# Mutating a minibinder against a bacterial sugar-binding domain protein

The target is a bacterial glycosyl hydrolase family 2, sugar binding domain protein, possibly just one domain of it.

Target sequence: MPFVSQGNTMLCEGSSLLEGLLYKGYTTQNLSQFVQSMPLSADNNPYDGYSGEWRHNVDGTYQGMMATPVVQWAAKYGSKAVNISGQGTAGIKREITKGNSVVAWITYDYEAPEFKQMSWGRAVWNGHVVNVDGFKDGAYHVVDPVFGARWINAGTFENAFNVTGMAVAVR

Starting binder sequence: DKEKEFFKLLDELLSLGFYVVGKKGGYALLIDPNGKEYKIEVDSDEYDEEYIMEQVIKQLRKALKERKEELNQ

Predicted structure:
Amino acid sequence: MPFVSQGNTMLCEGSSLLEGLLYKGYTTQNLSQFVQSMPLSADNNPYDGYSGEWRHNVDGTYQGMMATPVVQWAAKYGSKAVNISGQGTAGIKREITKGNSVVAWITYDYEAPEFKQMSWGRAVWNGHVVNVDGFKDGAYHVVDPVFGARWINAGTFENAFNVTGMAVAVR
Amino acid sequence: DKEKEFFKLLDELLSLGFYVVGKKGGYALLIDPNGKEYKIEVDSDEYDEEYIMEQVIKQLRKALKERKEELNQ
């Protein structure tokens, strides 16, 4: 799985999606090029597109996007990406075994979730997004736009992932 | 059903020390404890998820059969 560093940006979703698109051969773009096609929310709702400032961290604001706009973004590149939210880690394993990586929403550094009520719903305030591209008994392999490629203990990953169960298979 | 069969085979392979990783070009590798690689191939033009799952299952069965034969030698 190619690694795409998000650098100083808040593009964990875009970086993790781009890793999957590069992996499948749908594009050769880098993150700076890829972001130019990113869906932006017109009403600060991350279910409609990227909400907030993406170029750098802005303390006290929500900065991110959810599964639906990630699927729409992938489709611009010919990917048949599918929202598999709610299918659990079984869905993740099924997709990986079929040759598809999975963009997964987790808590940052696998910490306990912090919640904040927003007009569009309850936010996981310490959210993060990674690409999951492998597994074994007791562990998942992730390509994290901040921390790089790692084997993560299955319980640790699952605790962070199961907070929302949100995931997109990059087909 | 095919999903139950898939997870039955997958869990058995994992218990034997196999792991699964993606490979550049968009396919999965199933890797045994000795590093032997089994490529999981699906027809990239296929749209029928049930057919795709059957092809994956067939390849999991093959890998499991080969490993069991190796362990019995």
């Amino acid at each position: 799985m190619p690694f795409v560093s998000q650098g100083n940006t808040m593009l964990c979703e875009g970086s993790s999606l781009l890793e999957g698109l590069l992996y499948k051969g749908y594009t050769t773009q880098n993150l700076s090029q890829f972001v130019q096609s990113m869906p932006l929310s017109a009403d600060n709702n991350p279910y409609d597109g990227y909400s907030g400032e993406w170029r750098h961290n802005v303390d006290g604001t929500y900065q991110g996007m959810m599964a639906t706009p990630v699927v729409q973004w992938a489709a611009k590149y010919g990917s048949k990406a599918v929202n598999i939210s709610g299918q659990g880690t079984a869905g993740i394993k099924r997709e990986i075994t079929k040759g598809n990586s999975v963009v997964a929403w987790i808590t940052y550094d696998y910490e306990a979730p912090e919640f904040k009520q927003m007009s569009w719903g309850r936010a996981v305030w310490n959210g993060h997004v990674v690409n999951v591209d492998g597994f074994k008994d007791g562990a998942y392999h992730v390509v994290d736009p901040v921390f790089g490629a790692r084997w993560i203990n299955a319980g640790t990953f699952e605790n962070a992932f199961n907070v929302t169960g949100m995931a997109v298979a990059v087909r | 059903d095919k999903e139950k069969e898939f997870f039955k085979l997958l869990d058995e392979l994992l218990s034997l020390g196999f792991y699964v990783v993606g490979k550049k070009g968009g396919y999965a590798l199933l890797i045994d404890p000795n590093g032997k690689e089994y490529k999981i191939e699906v027809d990239s033009d296929e749209y029928d998820e049930e057919y795709i799952m059957e092809q994956v299952i067939k390849q999991l069965r093959k890998a499991l059969k080969e490993r069991k034969e190796e362990l019995n030698q």

Every structure and effect reported here comes from computational prediction rather than measurement.

## 1. F6→L and L14→I

With the binder mutations F6→L and L14→I, predicted binding is about level with the starting design. Both positions lie in the first helix. F6 rests against target R94 and T97, whereas the smaller leucine reaches only R94, and binder L60 picks up T97. Isoleucine at 14 keeps target F135 and trades K136 for D137. These hydrophobic swaps seem to redistribute contacts without net benefit, and the starting design stays.

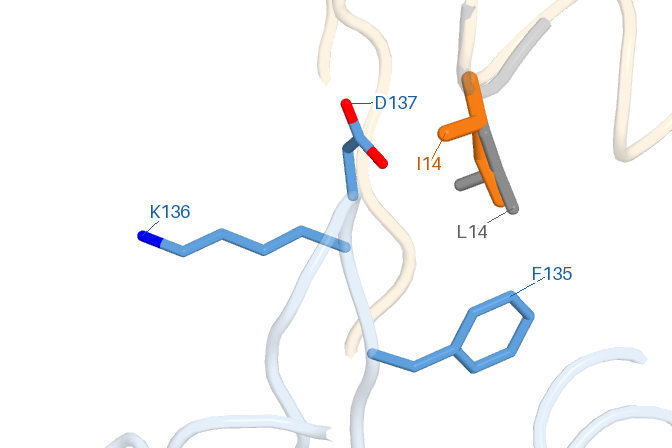
L14→I is shown with target F135, K136 and D137, with the old side chain gray, the new one orange and target residues blue. Each close-up shows one of several predicted models, with close polar atoms joined by dashes; the discussion ignores those that don't recur across predictions.

## 2. F6→Y, F7→Y and E49→V

The candidate carrying F6→Y, F7→Y and E49→V is predicted to bind far worse than the best design so far. It has no reliable modelled position on the target, so only the old contacts can guide us. Hydroxyls are added to rings that lay against target A90, R94 and T97, while valine removes the charge that paired with target K98 and R171. Either kind of change could be costly, and none is kept.

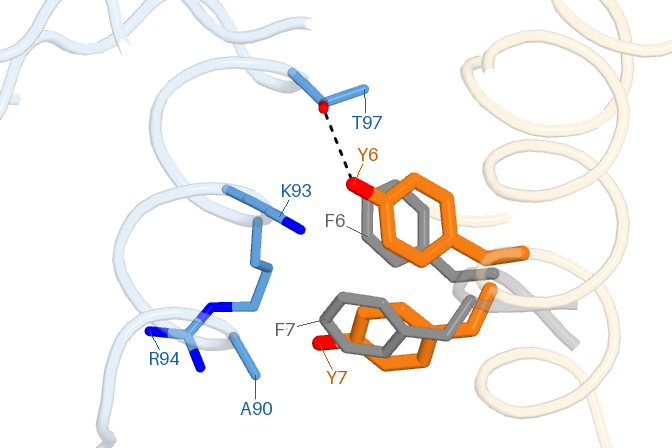
F6→Y and F7→Y are shown with target A90, K93, R94 and T97.

## 3. A28→S, V42→L and Y47→L

Together, A28→S, V42→L and Y47→L reduce predicted affinity. Serine in the binder's second strand adds a hydrogen bond to the backbone of target T97. In the loop positions, L42 gains packing against target K98 and L47 still meets target K80. However, binder G26 loses its hydrogen bond to target K24. These contacts do not identify a culprit, and the candidate is dropped.

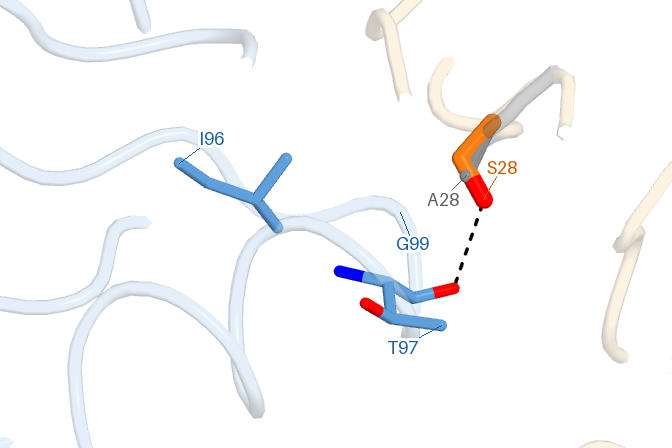
A28→S is shown with target I96, T97 and G99.

## 4. V20→L, G26→D and V56→S

Combining V20→L, G26→D and V56→S is expected to impair binding severely. The model cannot place this candidate with confidence. Previously, binder V20 paired its backbone with target F135, G26 hydrogen-bonded to target Y23 and K24, and V56 leaned on target K98. Leucine favors strands less than valine, aspartate adds bulk and charge, and serine removes hydrophobic surface. Any of these might matter, and all are discarded.

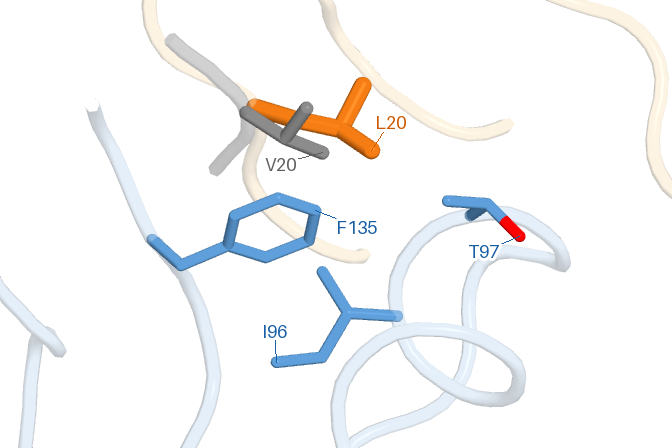
V20→L is shown with target I96, T97 and F135.

## 5. V20→N

V20→N alone makes predicted binding much weaker. Asparagine keeps the backbone hydrogen bond and packing with target F135, but binder G25 and G26 lose hydrogen bonds to target Y23 and K24, respectively. A polar amide is probably a poor neighbor for the F135 ring, and its low strand preference may unsettle the loop that follows. Valine stays.

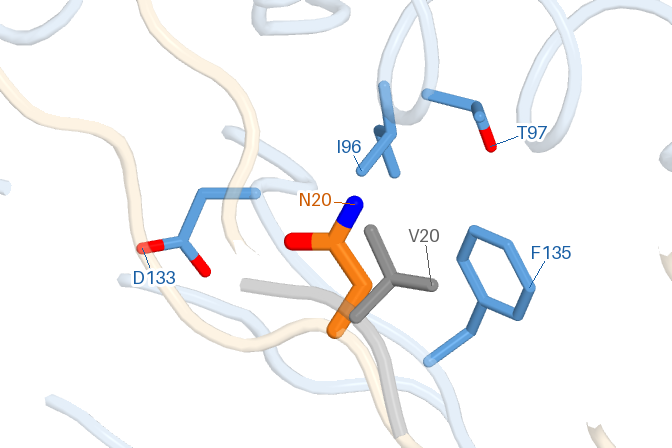
V20→N is shown with target I96, T97, D133 and F135.

## 6. E3→D and K24→P

For E3→D with K24→P, the prediction is a gain over the best design so far. The shorter aspartate preserves the salt bridge to target R94. Binder K24 only grazed target Y23, whereas proline packs against it and may stiffen the loop.

Elsewhere, binder F7 gains contact with target R94 and L10 with target K93. Hydrogen bonds to target Y23 shift from binder G26 and Y27 to G22, and binder M53 leaves target K98. Proline is a plausible source of the gain, but it is not tested alone. Both mutations are carried forward.

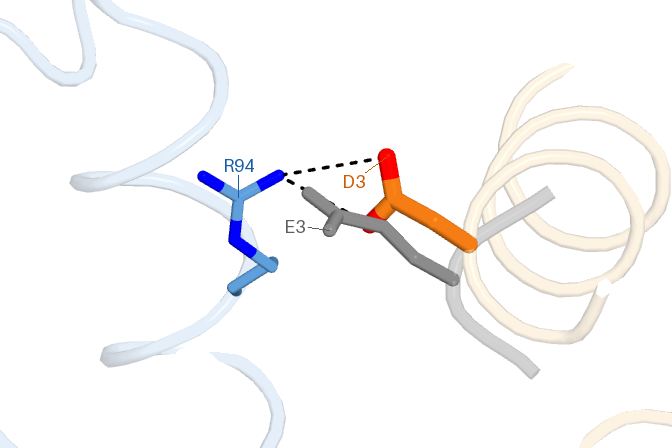
E3→D is shown with target R94.

## 7. L14→F, Y19→F and G22→E

The L14→F, Y19→F and G22→E candidate is modelled as a worse binder than the best design so far. Binder F14 adds contact with target D137, and F19 retains target K136 and W151. Glutamate at 22, in the first strand, reaches target Y23, G99, N100 and D133. Placing a carboxylate beside the acidic D133 may outweigh that packing, although the other mutations could contribute. None is retained.

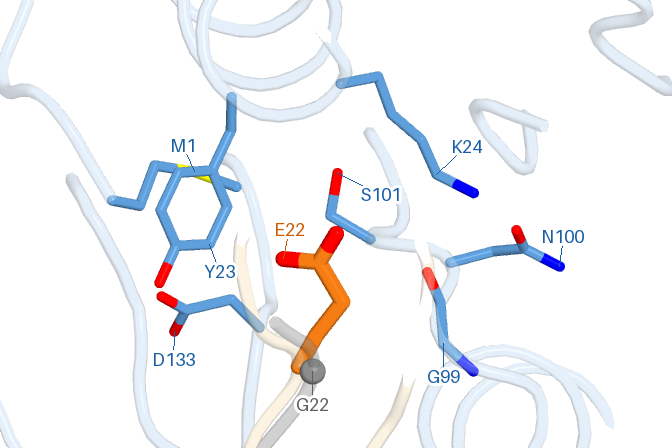
G22→E is shown with nearby target residues, including Y23, G99, N100 and D133.

## 8. G22→V

G22→V by itself enhances predicted affinity. Glycine offered only backbone hydrogen bonds. Valine keeps the one to target D133 and adds packing against target Y23, I96, G99, N100 and D133. It appears to fill vacant space with a compact side chain that suits a strand, without the charge that glutamate brought. This becomes the best design so far.

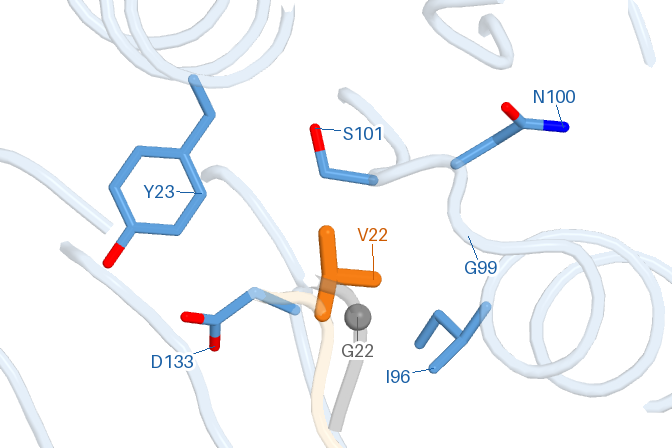
G22→V is shown with target Y23, I96, G99, N100, S101 and D133.

## 9. K2→V, K23→A and Y47→E

The combination K2→V, K23→A and Y47→E is expected to improve binding. In this background, binder positions 2 and 47 have no consistent target contact before or after mutation, and position 23 only brushes target Y23. Direct contacts therefore do not explain the gain. The binder becomes more negative, which might suit a target surface rich in lysine and arginine. All three are carried forward.

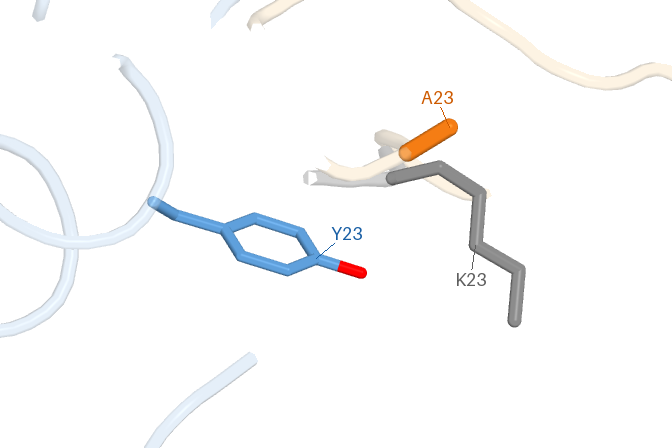
K23→A is shown with target Y23.

## 10. L9→V, V20→I and V22→T

L9→V, V20→I and V22→T together leave predicted binding about the same. Binder position 9 stays out of the interface. Isoleucine at 20 keeps target F135 and adds T97. Threonine at 22 gives up packing on target Y23 but gains another hydrogen bond to the backbone of target D133. Both branch at the beta carbon, as valine does, which may explain the tolerance. The best design so far is unchanged.

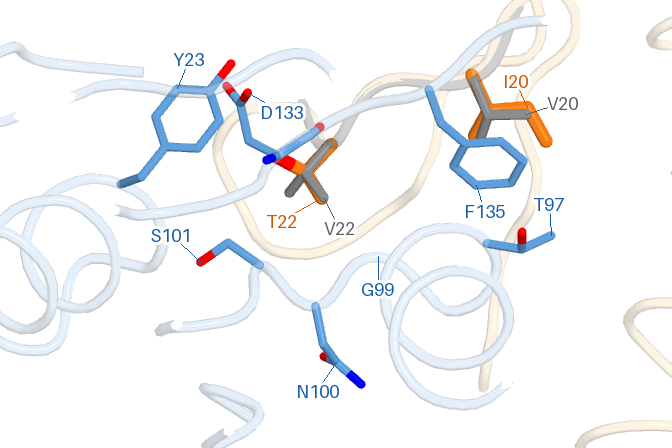
V22→T and V20→I are shown with surrounding target residues, including Y23, T97, D133 and F135.

## 11. F6→L, L10→Y and I52→L

With F6→L, L10→Y and I52→L, the computed result is a loss relative to the best design so far. Binder Y10 keeps target K93 and F135 and adds hydrogen bonds to T97 and the K93 backbone. Binder L6 again misses target T97, F7 loses target R94, and L52 still meets target K98. Since F6→L was tolerated in the first candidate, crowding by tyrosine is a reasonable but unproven explanation. The mutations are set aside.

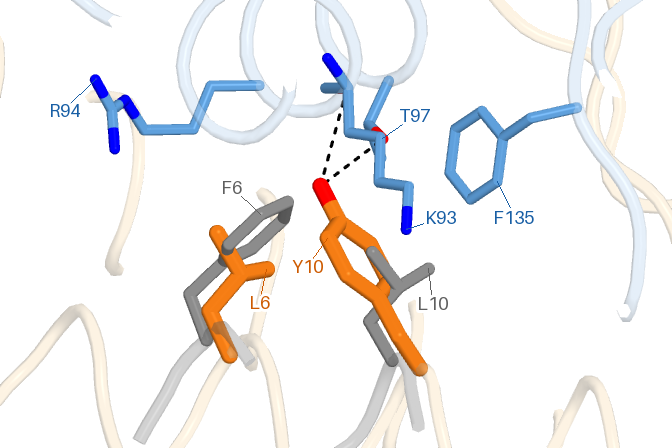
L10→Y and F6→L are shown with target K93, R94, T97 and F135.

## 12. S44→N

The S44→N candidate is predicted to bind about as well as the best design so far. This binder loop position only skims target K80 with either side chain, so exchanging one small polar residue for another probably changes little. Serine stays.

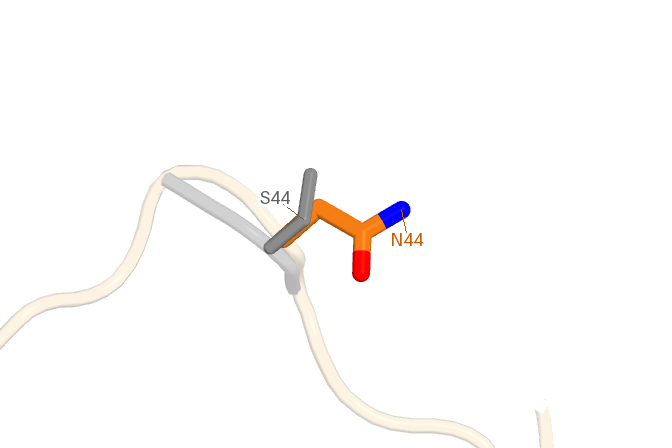
S44→N is shown, with no target residue close enough to be drawn.

## 13. Y19→L, P24→Y and E49→D

As a set, Y19→L, P24→Y and E49→D are roughly neutral for predicted affinity. Binder L19 keeps target K136 but loses W151, and the shorter D49 keeps its salt bridge to target K98 but loses R171. Binder Y24 packs against target Y23 and makes a backbone hydrogen bond to it, while binder V22 loses one. Gains may offset losses, or the lost contacts may be dispensable. Nothing is carried forward.

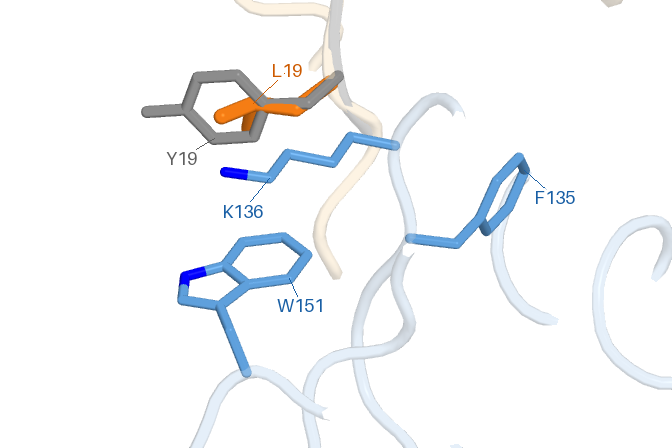
Y19→L is shown with target F135, K136 and W151.

## 14. F7→W, L14→V and V20→W

Introducing F7→W, L14→V and V20→W is expected to impair binding greatly. Binder W7 loses target R94, and the smaller V14 leaves target F135 and K136, touching only D137. Binder W20 keeps target F135 and adds T97, but binder L10 loses target K93 and E49 loses target R171. The bulky rings may push the surfaces out of fit while valine underfills its site. The candidate is dropped.

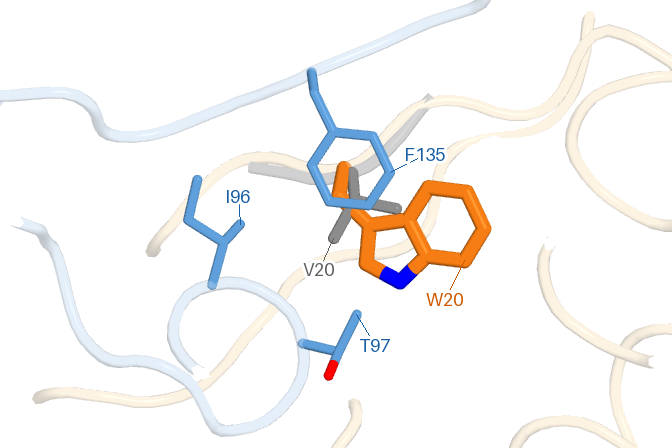
V20→W is shown with target I96, T97 and F135.

## 15. L14→K and I52→E

L14→K with I52→E makes predicted binding far weaker. Each gains a salt bridge, binder K14 with target D137 and E52 with target K98. In exchange, hydrophobic packing on target F135, K136 and K98 is given up, and binder E49 loses its own bridge to K98. Binder F7 and L10 also lose contacts. The new charge pairs apparently cannot replace that packing, and neither mutation is kept.

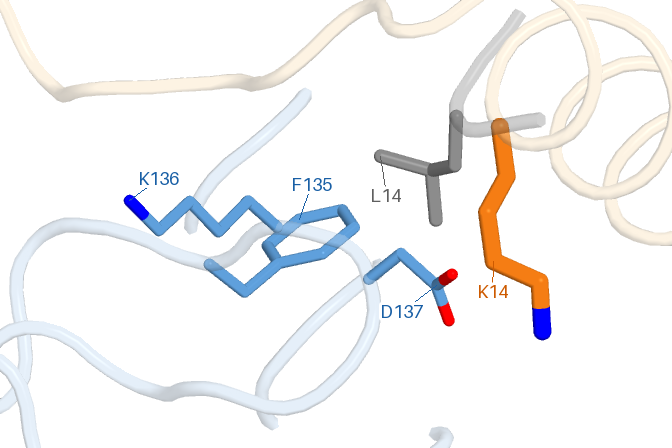
L14→K is shown with target F135, K136 and D137.

## The final design

The best design overall is candidate 9, which carries K2→V, E3→D, G22→V, K23→A, K24→P and Y47→E. It is predicted to bind far better than the start, with a confidently modelled interface.

Final binder sequence: DVDKEFFKLLDELLSLGFYVVVAPGGYALLIDPNGKEYKIEVDSDEEDEEYIMEQVIKQLRKALKERKEELNQ

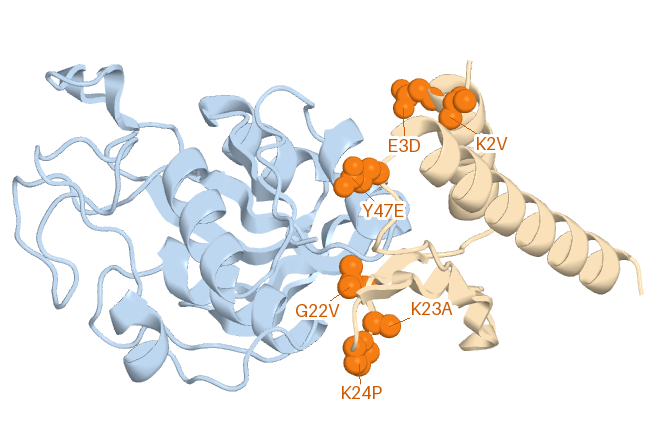
The final complex is shown with the target pale blue, the binder pale orange and side chains that differ from the start as orange spheres.

## What this target wants from a binder

The predictions favor a binder strand that pairs its backbone with target D133 and F135 and carries compact, beta-branched side chains at 20 and 22. Single mutations support valine over asparagine at 20 and over glycine at 22, while isoleucine and threonine, respectively, are tolerated in combination. Nearby, binder Y19 covers target K136 and W151 and P24 meets target Y23, though neither seems irreplaceable.

The favored designs also keep a hydrophobic helix face, with binder F6, F7, L10 and L14 spanning target A90, K93, R94, T97, F135 and K136. Binder A28 rests on target T97, and I52 and M53 on target K98. Acidic residues complete the interface, pairing binder D3 with target R94, D45 with K80, and E49 with K98 and R171.

The predictions argue most clearly against asparagine at binder position 20. With less certainty, because the mutations came in groups, they disfavor larger aromatics at 7, 10 and 20, charge at 14, 22 and 52, and removing the acid at 49. An added hydrogen bond or salt bridge is not in itself a sign of better predicted binding, especially when it displaces hydrophobic packing.